# Designing a minibinder against a carrier domain

A methionine sits on a helix of the target, a carrier domain-containing protein from Alphaproteobacteria. With a nearby valine and leucine, it forms a nonpolar strip bordered by acidic side chains.

Target sequence: MTTTLDRICANPLILDLLGAPEAKPDPSLKLVEDFHLDSLDMVELAMALEEEFQVEIPDEDWENAADMSLTQVAELVDRRVAVEQAKVAARAEAVKGR

The binder is a two-helix minibinder of 65 residues.

Starting sequence: RSLARLKALARRFEARMAEIMRELAAVPESDEEERERLIHRIEHLAREYNKVLEKIAEAEAEEAQ

Backbone model:
Amino acid sequence: MTTTLDRICANPLILDLLGAPEAKPDPSLKLVEDFHLDSLDMVELAMALEEEFQVEIPDEDWENAADMSLTQVAELVDRRVAVEQAKVAARAEAVKGR
Amino acid sequence: RSLARLKALARRFEARMAEIMRELAAVPESDEEERERLIHRIEHLAREYNKVLEKIAEAEAEEAQ
Repeated sequence: MTTTLDRICANPLILDLLGAPEAKPDPSLKLVEDFHLDSLDMVELAMALEEEFQVEIPDEDWENAADMSLTQVAELVDRRVAVEQAKVAARAEAVKGR
Repeated sequence: RSLARLKALARRFEARMAEIMRELAAVPESDEEERERLIHRIEHLAREYNKVLEKIAEAEAEEAQ
């Protein structure tokens, strides 16, 4: 079974951003403090996540990016996936009721 | 960050902004909150895109020396 964190750590664009192209990064490490991501890297990360998981992550969800670890990124993605799944279910119900 | 990677990143920014502009065009005018959210997102991406273009210009200037 593949977790959200496993998928993040397997994405080659994300691994390249983190400087860990083959090694699975330690999920407790922080984006800014440990991986030294700058603002451009953060936007690139967000785009890669949105593409991988087919979700939207609003800028507001990155307010605390300086303190975020990879584990917290996976939790953010899980939250956005749940939102997107709820939208899809609502649309499917509306179609059925028409 | 190599020049080739910067150019690929610029193309990704361009594609993402184009996608969001299409989403904005489909949002009803009455949905002000969603329209503002998408506009804000486009503006943020445009600022970062310009930084990528600046880095590309710097890298190309260095190659010309």

All structures and outcomes here are computed, and none has been checked by experiment. The strip consists of target L40, V43 and M47. Each design alters the current lead, which at first is the starting sequence, and every change refers to a binder position.

## Design 1

Problem: How does F13L+R16Q+L38K compare with the starting sequence?

Solution: It ranks lower, and the start remains the current lead. On the binder's first helix, F13 rests against target V43 and M47, and R16 forms a salt bridge with target E50. L38, on the second helix, only grazes target E56. The variant cannot be placed reliably on the target, so its contacts are unknown. A smaller nonpolar side chain and a lost charge pair are both plausible costs.

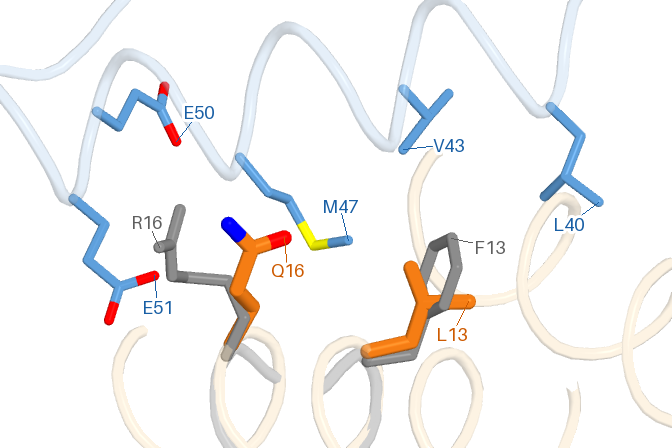
R16Q and F13L are overlaid on the earlier pose near target L40, V43, M47, E50 and E51, with old side chains gray, new ones orange and target residues blue. Dashes in these pictures mark polar contacts in a single prediction; the discussion ignores those that don't recur across predictions.

## Design 2

Problem: What does F13M+H44F do to predicted binding?

Solution: The pair is predicted to improve binding and is carried forward. On the second helix, binder H44 lies against target D59, while F44 also reaches target V43. Binder M13 keeps target M47 but gives up V43. The new ring may cover the edge of the nonpolar strip better than the more polar histidine, although neither change is tested alone.

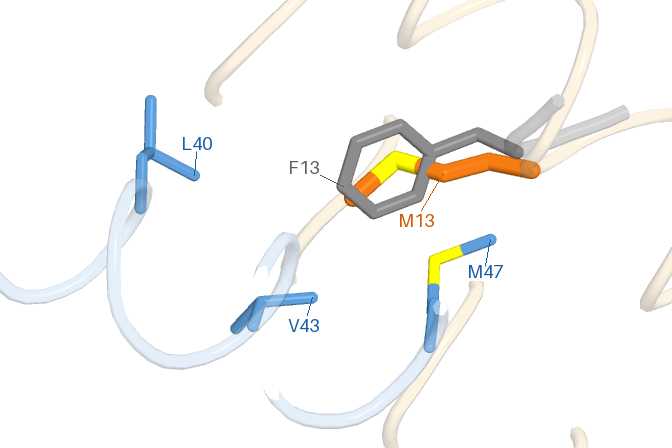
F13M is shown with target L40, V43 and M47.

## Design 3

Problem: Where does R5K+F44N+E48R rank against the current lead?

Solution: It ranks about level and is not kept. Binder R48 retains the glutamate's contact with target V43, adding salt bridges to target E50 and D59 and a hydrogen bond to the backbone of target I57. Binder N44 leaves target V43 for P58 and the D59 backbone, while position 5 switches from target E44 to D16. However, binder R12, R37 and R41 lose their bridges to target E44, E56 and E50, respectively. The gains and losses seem to cancel.

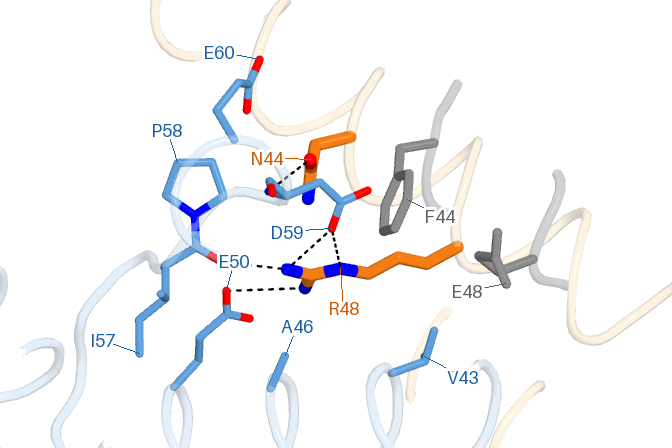
E48R and F44N are shown with target V43, E50, I57, P58 and D59.

## Design 4

Problem: Is R1M+M13I+K55Q a better or poorer predicted binder?

Solution: It is a poorer predicted binder, so the current lead stands. At the binder's N-terminus, R1 pairs with target D38 and D41, whereas uncharged M1 merely brushes the surface. Binder I13 touches target V43 and M47 only lightly, and Q55 lies against target L40 as the lysine does. Losing the terminal salt bridges is a likely cost, though looser packing at position 13 may contribute.

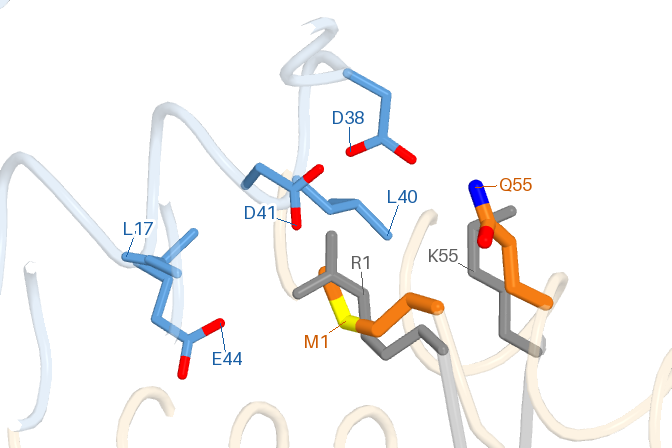
R1M and K55Q are shown with target D38, L40, D41 and E44.

## Design 5

Problem: How does E48Q+V52M, on the second helix, fare?

Solution: It is predicted to diminish binding and is dropped. Binder position 48 still meets target V43, and position 52 still meets target L40, so the contacts do not explain the result. Methionine may be too bulky for the valine's place.

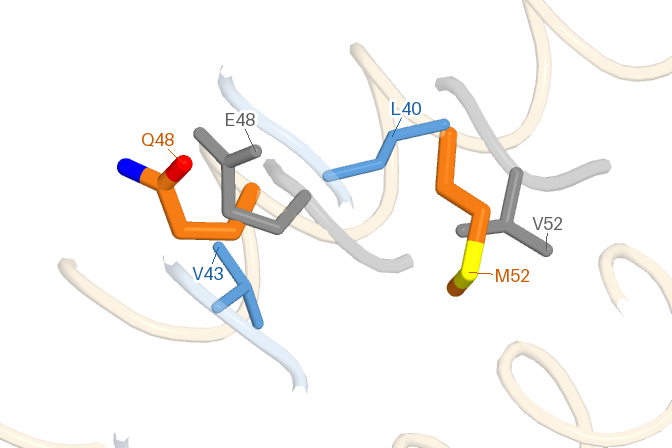
E48Q and V52M are shown with target L40 and V43.

## Design 6

Problem: What follows from L45F alone?

Solution: The design is predicted to bind more tightly and becomes the current lead. From the second helix, binder L45 scarcely reaches target M47, but F45 settles against it. Aromatic rings pair well with methionine's polarizable sulfur, and the larger side chain probably fills a gap. Binder R12 and R16 also gain salt bridges to target E51.

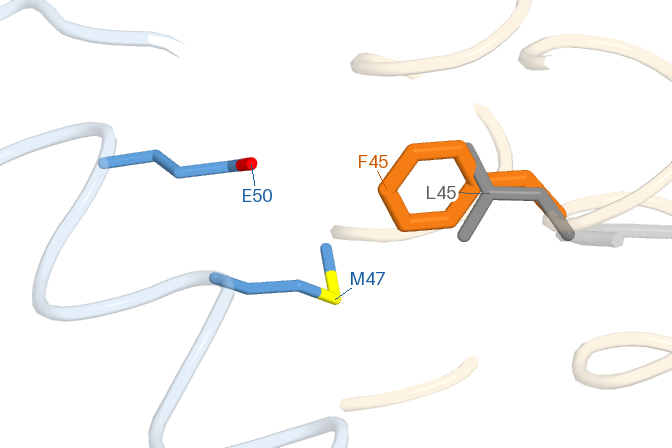
L45F is shown with target M47 and E50.

## Design 7

Problem: How does R5F+R12M+F44L+F45D rank?

Solution: It ranks far lower and is discarded. In the current lead, binder R5 and R12 pair with acids among target D16, E44 and E51, while F44 and F45 lie against target D59 and M47, respectively. No dependable arrangement emerges for the variant. Removing positive charges beside an acidic surface and putting aspartate against methionine could each hurt, but their shares cannot be separated.

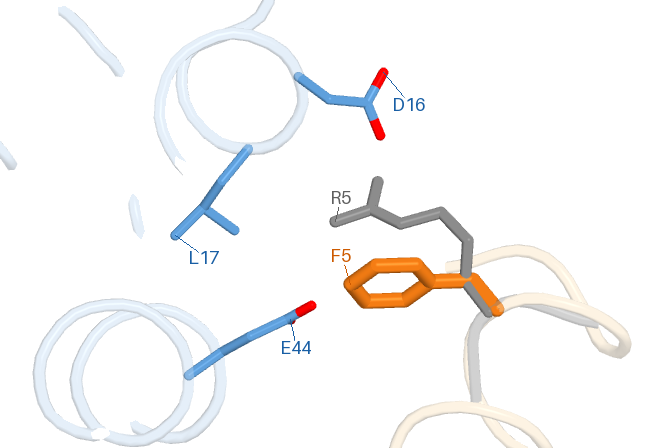
R5F is overlaid on the earlier pose near target D16, L17 and E44.

## Design 8

Problem: What is the expected effect of R16T+R41M?

Solution: The changes are predicted to impair binding severely, and neither is kept. Binder R16 lies along target M47 and bridges to E50 and E51, whereas the short threonine only skims M47. Binder M41 still touches target E56 but lacks the arginine's bridges to E50 and E56, and binder E23 now sits near the like-charged target E56. This acidic patch appears to need positive partners.

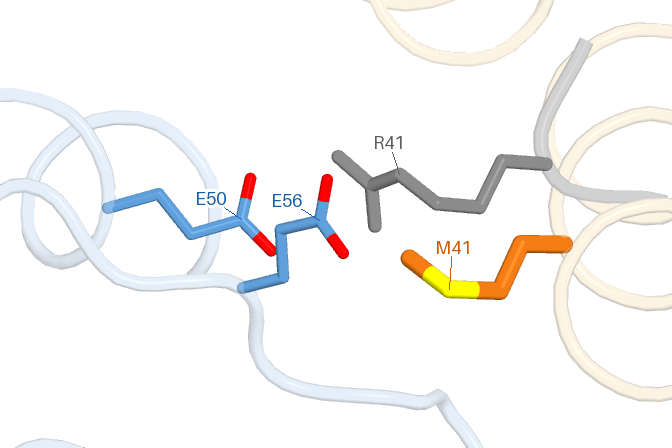
R41M is shown with target E50 and E56.

## Design 9

Problem: Does M13I by itself move the ranking?

Solution: The ranking is essentially unchanged, and the current lead keeps M13. That methionine contacts target V43 and M47, while isoleucine contacts only M47. Elsewhere, binder H40 gains a hydrogen bond to target E60. Either nonpolar side chain seems acceptable, which suggests that the other changes account for design 4, although the surrounding sequence differs.

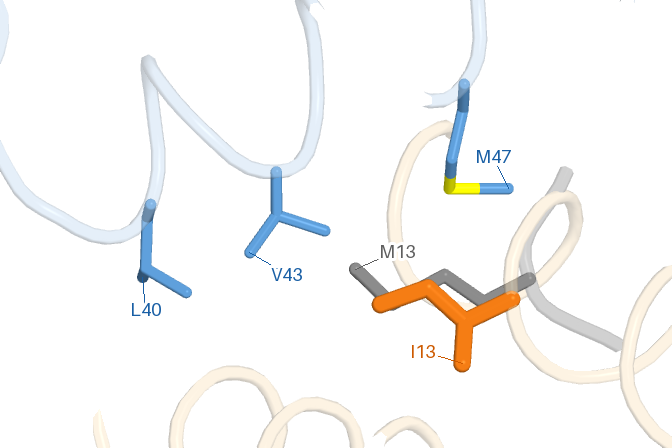
M13I is shown with target L40, V43 and M47.

## Design 10

Problem: How does L9R, on the first helix, affect predicted binding?

Solution: The design is predicted to bind much more weakly, so L9 stays. The leucine nestles against target L40 and E44. Arginine keeps E44 and gains a salt bridge to target D41, but leaves L40. Meanwhile, binder R1 loses its bridges to target D38 and D41, and R5 loses its bridge to target E44. The new charge apparently displaces its neighbors while sacrificing nonpolar packing.

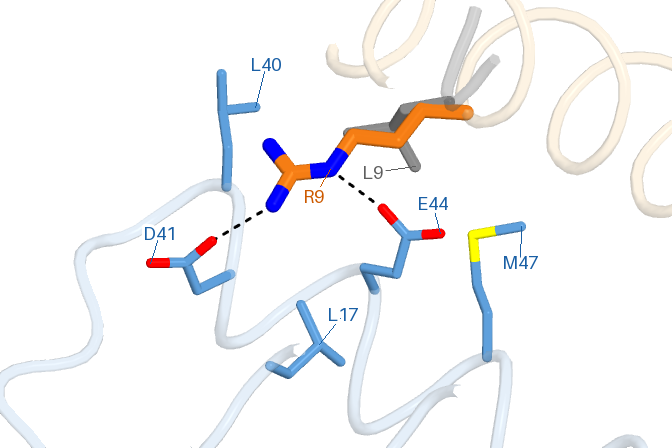
L9R is shown with target L40, D41 and E44.

## Design 11

Problem: Where does R16K+F45L+E63Q place?

Solution: It ranks lower and is set aside. Binder K16 keeps the arginine's bridge to target E50 but loses E51 and M47, and L45 hardly meets target M47. Binder position 63 has no lasting contact in either form. Because F45L reverses the gain isolated in design 6, the missing ring is the likeliest cause.

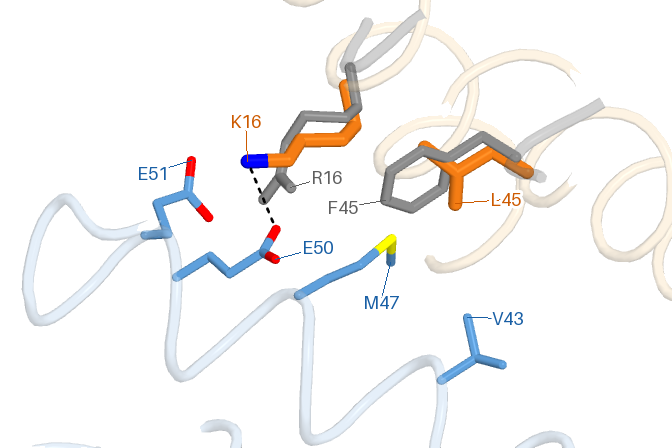
R16K and F45L are shown with target V43, M47, E50 and E51.

## Design 12

Problem: How does M13I+R16K+E48N+K51L compare with the current lead?

Solution: It is a better predicted binder, and all four changes are carried forward. On the second helix, binder K51 has no stable partner, whereas L51 lies against target L40. Binder N48 touches target L40 as well as V43. Binder I13 and K16 both hold target M47, and K16 bridges to target E50, though not E51. Fuller burial of target L40 is a reasonable explanation, but no single change can claim the gain.

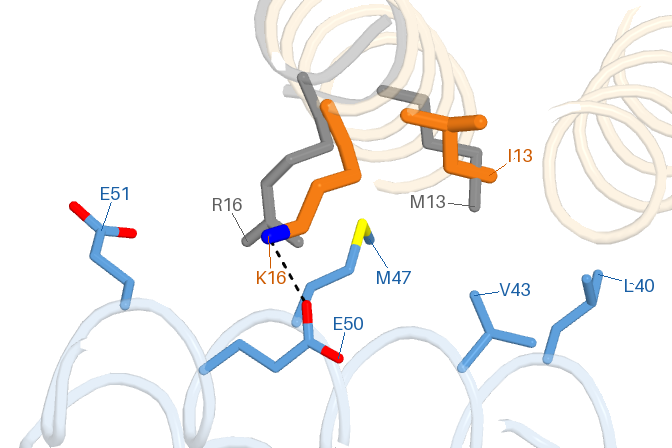
R16K and M13I are shown with target L40, V43, M47, E50 and E51.

## Design 13

Problem: What follows from F45M alone?

Solution: It is predicted to diminish binding sharply, and F45 is retained. Both side chains contact target V43 and M47, so the partners alone do not account for the drop. A flat, rigid ring probably fits this surface more closely than a flexible chain, consistent with its advantage over leucine.

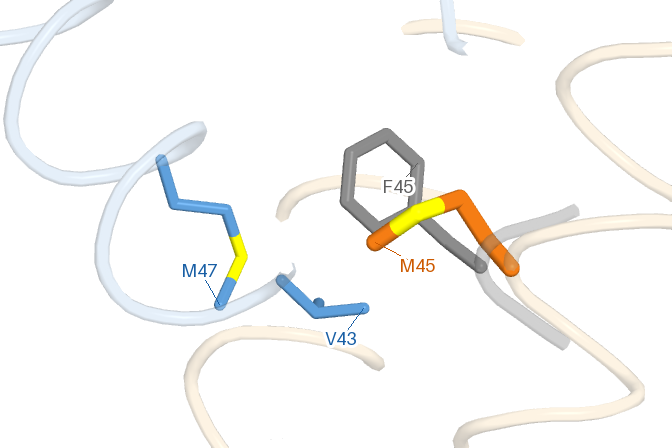
F45M is shown with target V43 and M47.

## Design 14

Problem: How does R5K+E43N+V52A fare?

Solution: It ranks higher and becomes the current lead. Binder position 5 trades a salt bridge with target E44 for one with D16. Binder A52 still meets target L40, and I13 now reaches target V43. Binder position 43 makes no persistent contact, though asparagine removes a negative charge. A closer approach with alanine, or less repulsion from the acidic target, might help, but these effects are not separated.

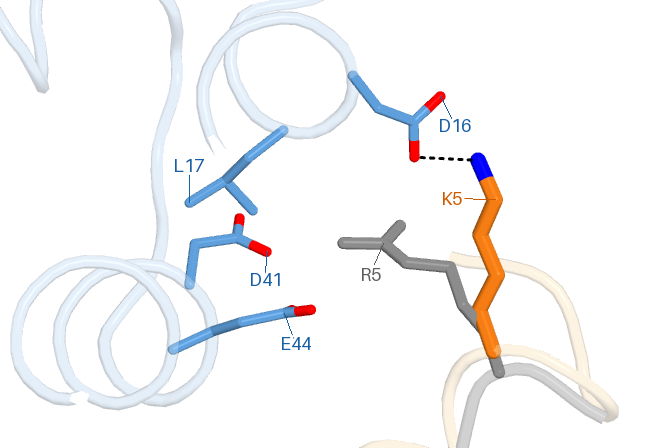
R5K is shown with target D16, L17, D41 and E44.

## Design 15

Problem: What does K55N+A64G do to predicted binding?

Solution: Predicted binding stays about the same, and the changes are not adopted. Both sit late in the second helix. Binder position 55 only grazes target L40 with either side chain, and position 64 has no regular partner, so there seems little to gain or lose.

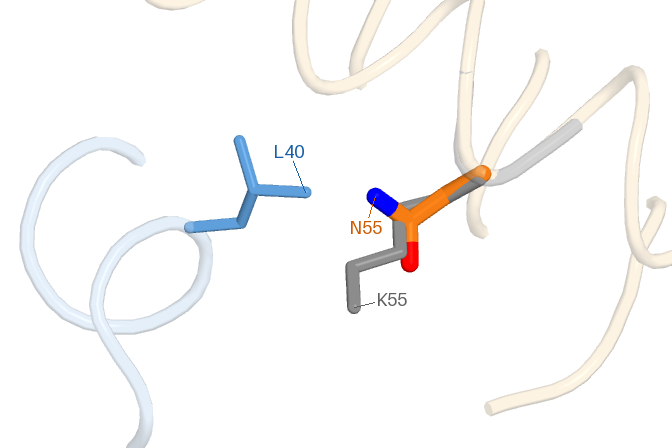
K55N is shown with target L40.

## Design 16

Problem: Where does K7R+I13F+V27A+F45N rank?

Solution: It ranks far lower, leaving the current lead in place. Before the changes, binder I13 and F45 both press against target V43 and M47, while K7 and the loop residue V27 make no sustained contact. The variant's position on the target is too uncertain to interpret. Given design 13, replacing the ring with a small polar amide is the main suspect.

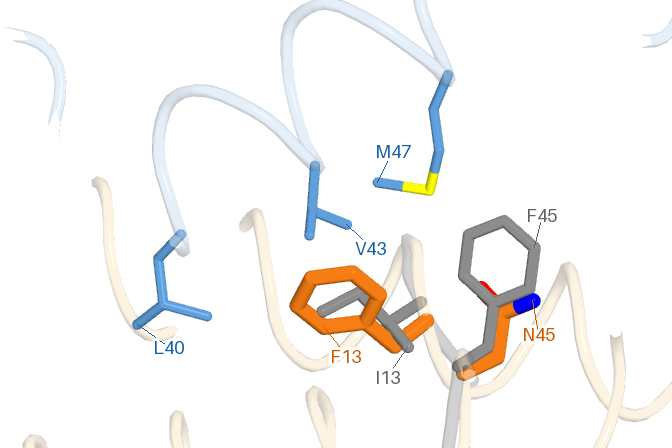
I13F and F45N are overlaid on the earlier pose near target L40, V43 and M47.

## What the target wants

Design 14 is the best overall, ranking far higher than the start with a confidently predicted interface. It carries R5K+F13I+R16K+E43N+H44F+L45F+E48N+K51L+V52A.

Final sequence: RSLAKLKALARRIEAKMAEIMRELAAVPESDEEERERLIHRINFFARNYNLALEKIAEAEAEEAQ

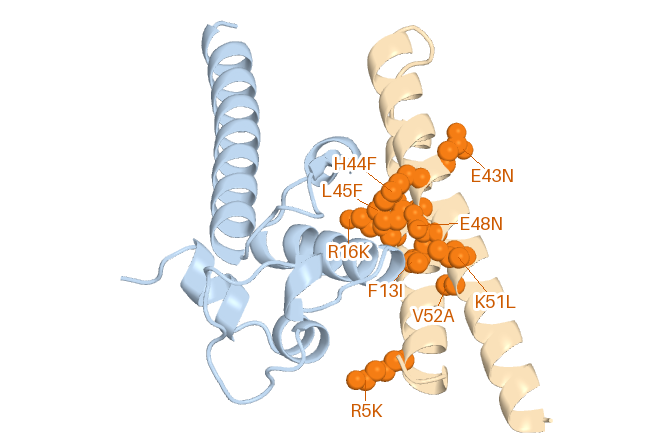
The final complex shows the target in pale blue and the binder in pale orange, with side chains that differ from the start as orange spheres.

The predictions favor nonpolar cover for target L40, V43 and M47. The clearest preference is for phenylalanine at binder position 45, supported by isoleucine or methionine at 13, with F44 and N48 beside target V43. Binder L9, L51 and a small residue at 52 surround target L40.

Around that core, they favor positive side chains facing the acids: binder K5 with target D16, R12 with target E44, lysine or arginine at 16 with target E50, and R37 and R41 at the target's E50 and E56 patch. Binder H40 adds hydrogen bonds to target D59 and E60.

The predictions argue against replacing the ring at binder position 45, removing the charges at 16 and 41 together, or putting arginine at 9. Extra salt bridges bring no predicted benefit in the designs where they come at the expense of existing pairs and nonpolar packing.